User: My target is an archease domain-containing protein from an Acidobacteriota bacterium: MYQFFDHTGEELFDSEAQALTDTLTDRTAVREVEQAAVSLQASSLEDLLVEWLNELVYRFEVHQWLTAGTALKIAGDTAGWRLDGTIAGERFDPARHPARVLVKSATYHGLSVTETPDGWRARIIFDI

The starting design is a 64-residue minibinder: SNLLIIEIELKTFLLPDGSILKIEIVTKIFIRQRVIPRRIKIRLEHQGRVIEVIIEYEEPEPNQ

Where does it sit?

Advisor: The structures and binding effects here all come from computation, not measurement. The binder's first strand pairs, backbone to backbone, with the target strand around Trp120 to Phe126. Binder Leu4, Ile6, Ile8 and Leu10 face a target helix running from Glu11 to Thr23, while the binder's second strand adds polar contacts there. This design is the first baseline, and any mutant that beats the baseline replaces it.

User: What does Leu3Phe+Glu9Asp+Leu10Pro+Leu15Phe do to the binder?

Advisor: The predicted effect is negative. Leu10 lies against target His7, Glu11 and Leu12 and pairs with the backbone of Trp120. Proline, lacking an amide hydrogen, loses that pairing and leaves the helix, making it the likeliest cause. Phe3 still touches target Ile125, Asp9 keeps the salt bridge to Arg121, and Phe15 makes no lasting contact.

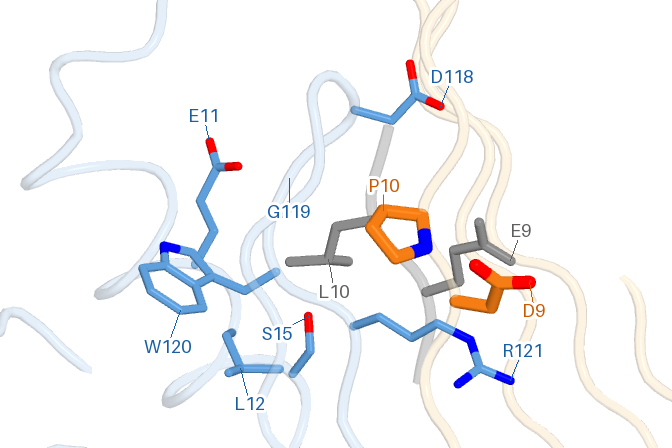
Leu10Pro and Glu9Asp near target Leu12, Trp120 and Arg121, with old side chains gray, new ones orange and target residues blue. Only one of the repeated predictions is pictured each time, with dashes for its possible hydrogen bonds; some don't hold up in repeat predictions, and the text doesn't count them.

User: And Phe30Tyr+Gln33Asp?

Advisor: This mutant outperforms in silico and becomes the baseline. On the second strand, Tyr30 keeps phenylalanine's contact with target Val101 but loses Ile128, while loop position 33 stays off the target. Elsewhere, binder Arg39 trades an unfavorable approach to target Arg27 for a salt bridge with Asp22, which may contribute.

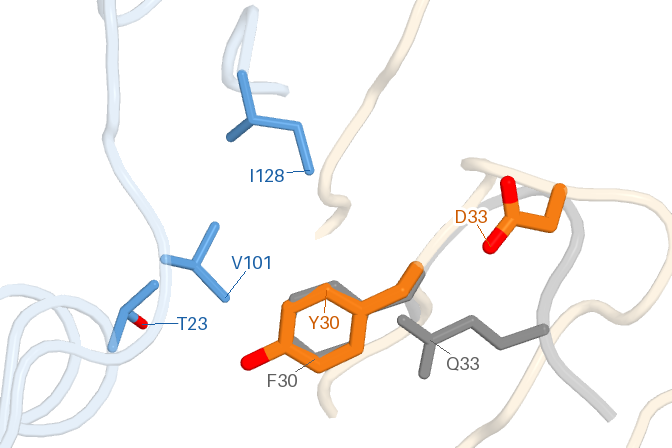
Phe30Tyr and Gln33Asp, with target Thr23, Val101 and Ile128.

User: What about Tyr30Phe+Gln47Lys?

Advisor: Predicted affinity is about level, so the baseline stays. Phe30 regains target Ile128, and loop position 47 is clear of the interface with either residue. Both aromatic rings seem acceptable at 30, suggesting that the hydroxyl is not what drives the earlier gain.

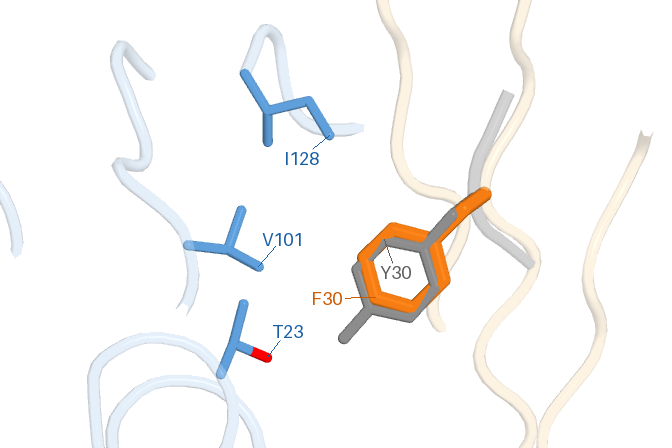
Tyr30Phe beside target Val101 and Ile128.

User: How does Leu4Tyr+Lys22Arg fare?

Advisor: Predicted affinity falls sharply. Tyr4 retains leucine's contacts with target Thr23, Phe126 and Ile128, even adding a hydrogen bond to Thr23, and Arg22 preserves the salt bridge to target Glu11. Binder Arg39 moves back near target Arg27, but the contacts hardly explain so large a drop. The ring may fit poorly at 4.

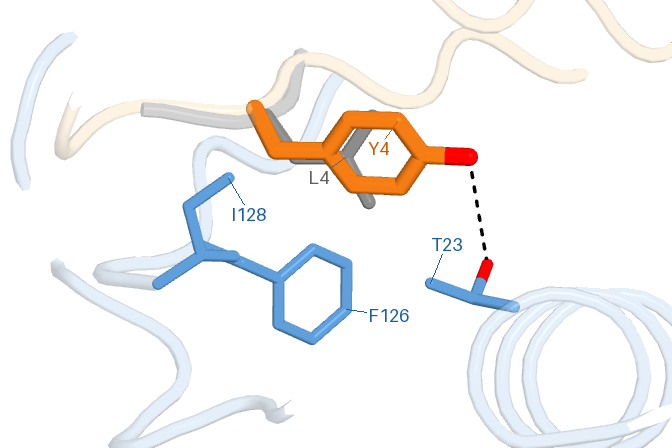
Leu4Tyr among target Thr23, Phe126 and Ile128.

User: Ile8Met+Phe13Val?

Advisor: The pair is predicted to be harmless, with no gain to carry forward. Met8 stays against target Ser15 and Glu16, though it loses Leu12. Val13 gives up phenylalanine's contact with target Asp118 and only grazes Phe5. Neither lost contact looks essential.

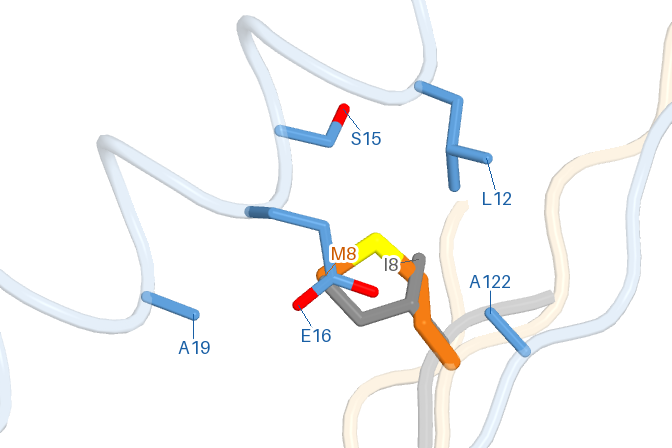
Ile8Met beside target Leu12, Ser15 and Glu16.

User: What happens with Leu3Phe+Ile8Leu+Lys11Glu+Tyr30Phe?

Advisor: It underperforms in silico. Leu8 loses target Leu12, but so does the tolerated methionine. Glu11 on the binder withdraws from target Asp118, plausibly because an acid replaces a base beside another acid. Phe3 adds target Asp127 and Phe30 adds Ile128, while binder Leu4 loses target Phe126. No single cause stands out.

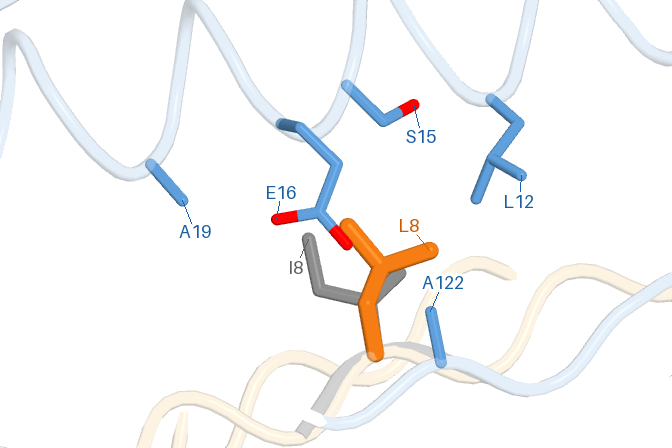
Ile8Leu near target Leu12, Ser15 and Glu16.

User: And Leu4Glu+Glu24Ala?

Advisor: The predicted effect is strongly negative, and the binder adopts a different pose. Glu4 keeps neither leucine's packing nor its backbone pairing with target Phe126, and Ala24 cannot make glutamate's hydrogen bond to target Ser15. A charge probably suits the greasy patch at Phe126 and Ile128 badly, although either substitution could contribute.

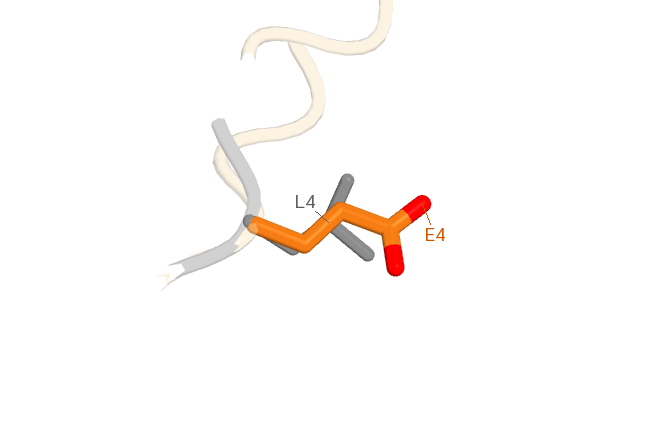
Leu4Glu, with the old binder laid onto the new pose and no target residue near enough to draw.

User: What about Ile6Met+Glu7Asp+Lys11Ser+Pro37Val?

Advisor: Predicted affinity rises substantially, making this the baseline. Met6 keeps target Ala19 and Phe126 and also packs against Ile124, perhaps because its flexible chain fills the space between helix and strand better. Asp7 forms a salt bridge with target Arg123, which glutamate merely rests against. Ser11 only brushes target Asp118. Val37 is off the interface but may steady the third strand better than proline. The credit belongs to the set.

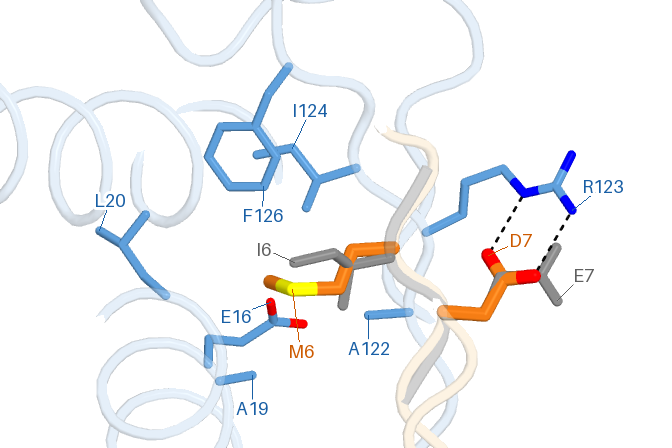
Ile6Met and Glu7Asp near target Ala19, Arg123, Ile124 and Phe126.

User: Glu9Leu+Phe13Ile?

Advisor: The predicted effect is neutral, and the baseline holds. Leu9 replaces the salt bridge to target Arg121 with packing, while binder Asp7 picks up a bridge to that arginine, possibly compensating. Ile13 keeps little of the contact with target Asp118.

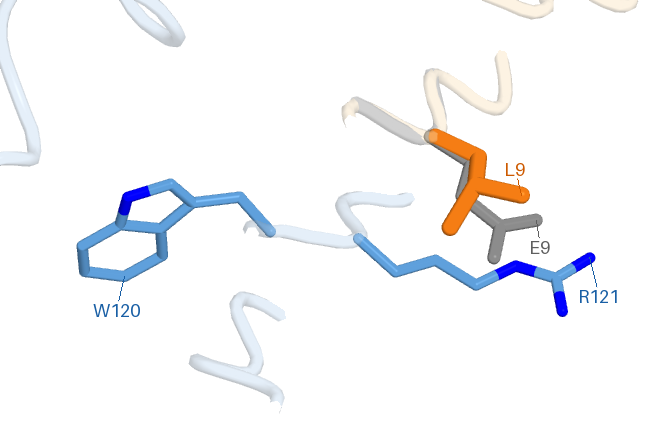
Glu9Leu beside target Trp120 and Arg121.

User: How about Asn2Ser+Leu3Phe+Ile8Gly+Glu9Gln?

Advisor: This is predicted to be very harmful, and the pose shifts. Gly8 still pairs with the backbone of target Ala122 but has no side chain to cover Leu12, Ser15 and Glu16. That gap, along with glycine's weak preference for strands, is the likeliest explanation. Gln9 loses the salt bridge to target Arg121, while Ser2 and Phe3 preserve the old contacts.

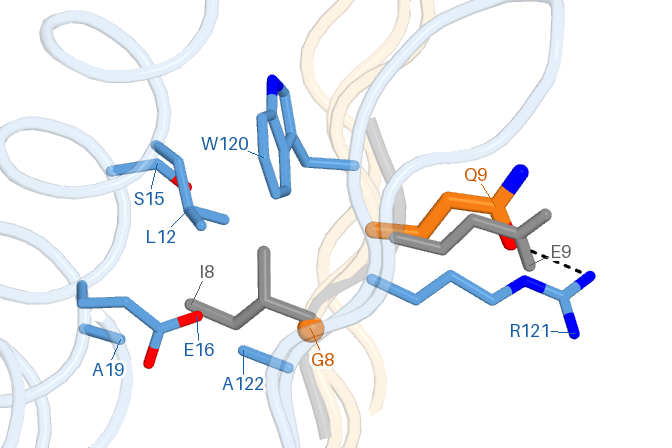
Ile8Gly and Glu9Gln near target Leu12, Ser15, Glu16 and Arg121.

User: Asn2Phe+Leu3His+Leu4Phe+Phe13Ala?

Advisor: Predicted affinity falls. Positions 2 to 4 keep their partners, but Ala13 leaves target Asp118, and binder Met6, Leu10 and Tyr30 lose target Ile124, Ser15 and Val101, respectively. As with tyrosine, a ring at 4 may disturb the surrounding fit, though it is not tested alone.

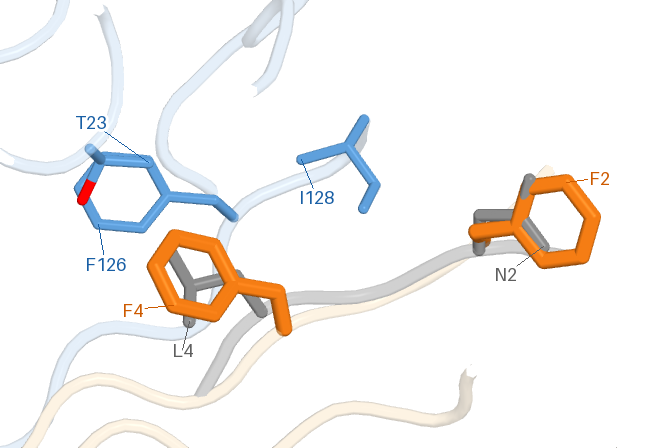
Leu4Phe and Asn2Phe near target Thr23, Phe126 and Ile128.

User: What does Asn2Leu+Phe13Met+Lys28Met+Arg32Ser do?

Advisor: It is predicted to be harmful. Met28 still touches target Ala19 but lacks lysine's amino group, losing the hydrogen bonds to Thr23 and the Ala19 backbone that may secure the second strand. Ser32 loses arginine's contact with target Ile128, Leu2 keeps its own, and Met13 moves from target Asp118 to Tyr2.

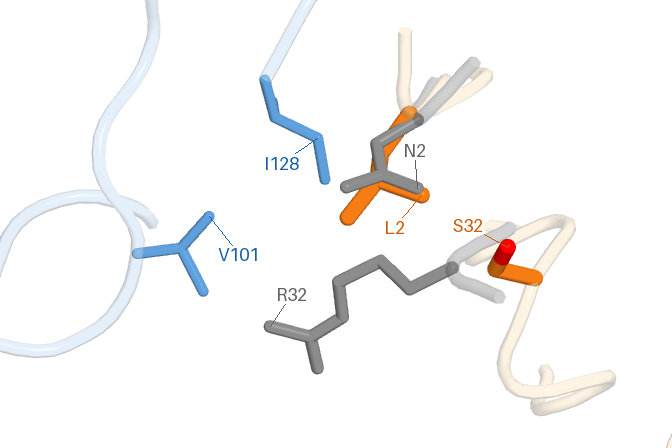
Asn2Leu and Arg32Ser, with target Val101 and Ile128.

User: And Phe13Asn+Glu52Pro?

Advisor: The mutant underperforms heavily in silico. Asn13 leaves target Asp118, yet valine does so without penalty. Position 52 never touches the target, but proline there could disrupt the binder's fourth strand, and asparagine is also a poor strand former. A distorted sheet would fit the loss of binder Lys22's salt bridge to target Glu11.

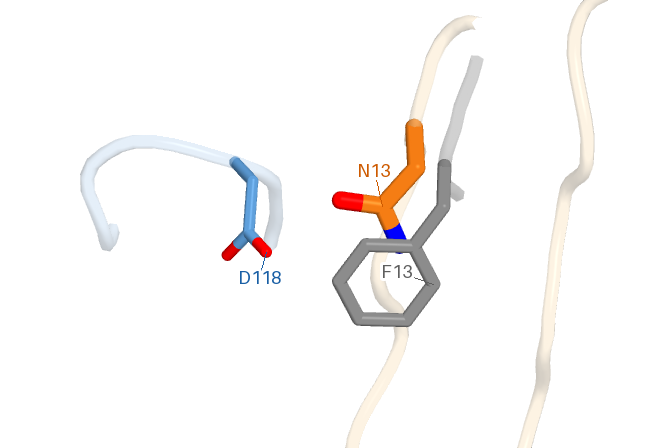
Phe13Asn near target Asp118.

User: Leu3Phe+Thr12Asn?

Advisor: Predicted affinity is essentially unchanged, so the baseline remains. Phe3 rests on target Ile125 as leucine does. Asn12 loses target Phe5 but keeps the backbone pairing with Asp118. This suggests that Leu3Phe is not the main problem in the earlier mutants containing it.

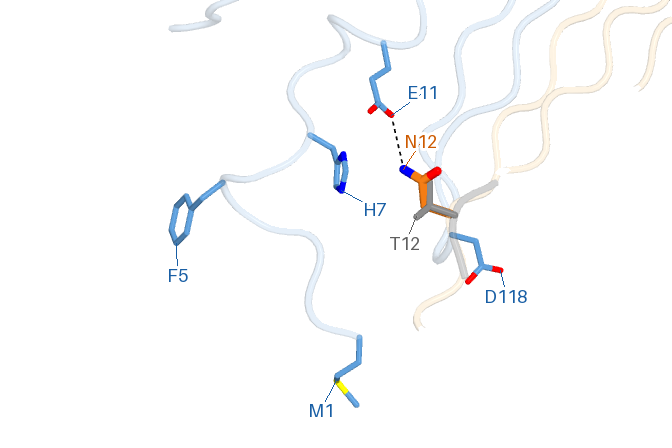
Thr12Asn near target Phe5 and Asp118.

User: How does Asn2Ile+Glu9Tyr+Thr12Met+Val26Ser compare?

Advisor: The predicted effect is negative. Ile2 keeps target Ile128, Tyr9 swaps the Arg121 salt bridge for packing, Met12 adds target Glu11, and Ser26 loses valine's light touch on Ala19. Meanwhile binder Leu4, Met6 and Ile8 lose target Thr23, Ile124 and Leu12, respectively. Looser central packing may outweigh the additions at the edge.

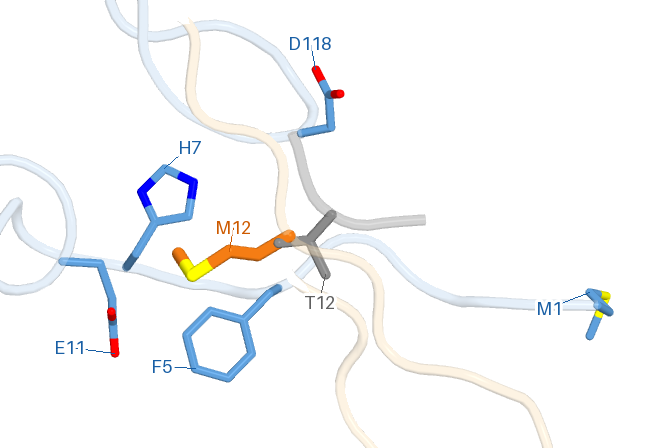
Thr12Met near target Phe5, Glu11 and Asp118.

User: What about Met6Gln+Asp7Ser+Ile20Met+Lys41Arg?

Advisor: Predicted affinity falls steeply, and the binder cannot be placed reliably, so its new contacts are unknown. Glutamine would put a polar amide against target Ala19, Ile124 and Phe126, and serine cannot form the salt bridge to Arg123. These are likelier causes than position 20, off the baseline's interface, or 41, which keeps its positive charge.

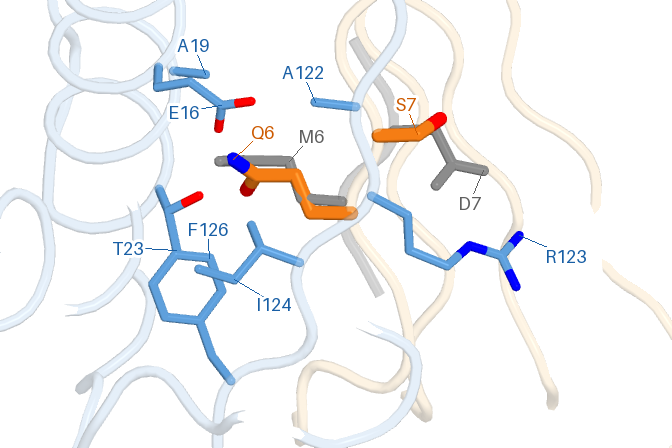
Met6Gln and Asp7Ser laid onto the earlier pose, near target Ala19, Arg123, Ile124 and Phe126.

User: Asp7Met+Leu10Phe+Phe13Met+Lys22Met?

Advisor: The combination is predicted to be strongly harmful. Met7 and Met22 replace the salt bridges to target Arg123 and Glu11 with packing, while Met13 stays on Asp118. The strand slips: Phe10 pairs with target Ala122 instead of Trp120, and binder Asn2 loses target Ile128. The lost charges, the bulkier ring or both may unsettle the alignment.

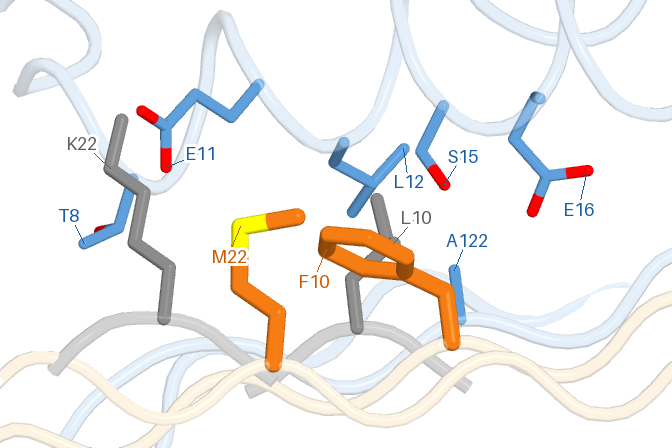
Leu10Phe and Lys22Met near target Glu11, Leu12 and Ala122, with the old binder laid onto the new pose.

User: Which design is best overall?

Advisor: The one carrying Ile6Met+Glu7Asp+Lys11Ser+Phe30Tyr+Gln33Asp+Pro37Val, which far outperforms the start in silico and has a confidently predicted interface: SNLLIMDIELSTFLLPDGSILKIEIVTKIYIRDRVIVRRIKIRLEHQGRVIEVIIEYEEPEPNQ

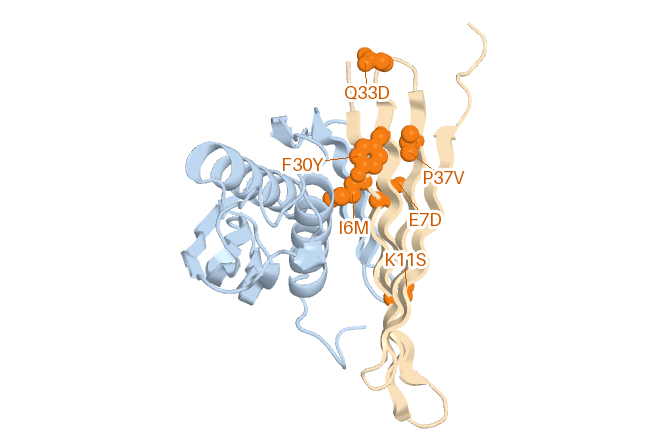
The final complex, with the target pale blue, the binder pale orange and side chains that differ from the start as orange spheres.

User: What does this target want from a binder?

Advisor: The predictions favor a strand paired along target Asp118 to Ile128, presenting non-aromatic hydrophobic side chains toward the helix: leucine at binder position 4, methionine at 6, isoleucine or methionine at 8, and leucine at 10.

Around that core, they favor binder Asp7 by target Arg123, Lys22 by Glu11, Glu24 by Ser15, Lys28 by Ala19 and Thr23, and an aromatic ring at 30 against Val101. Binder positions 3, 9, 12 and 13 accept some variation.

Since substitutions always come in groups, individual preferences remain inferences. With that caveat, the predictions argue against rings at 4 or 10, a charged or polar residue at 4 or 6, glycine at 8, stripping away the flanking charges, and introducing proline into a strand, even away from the interface.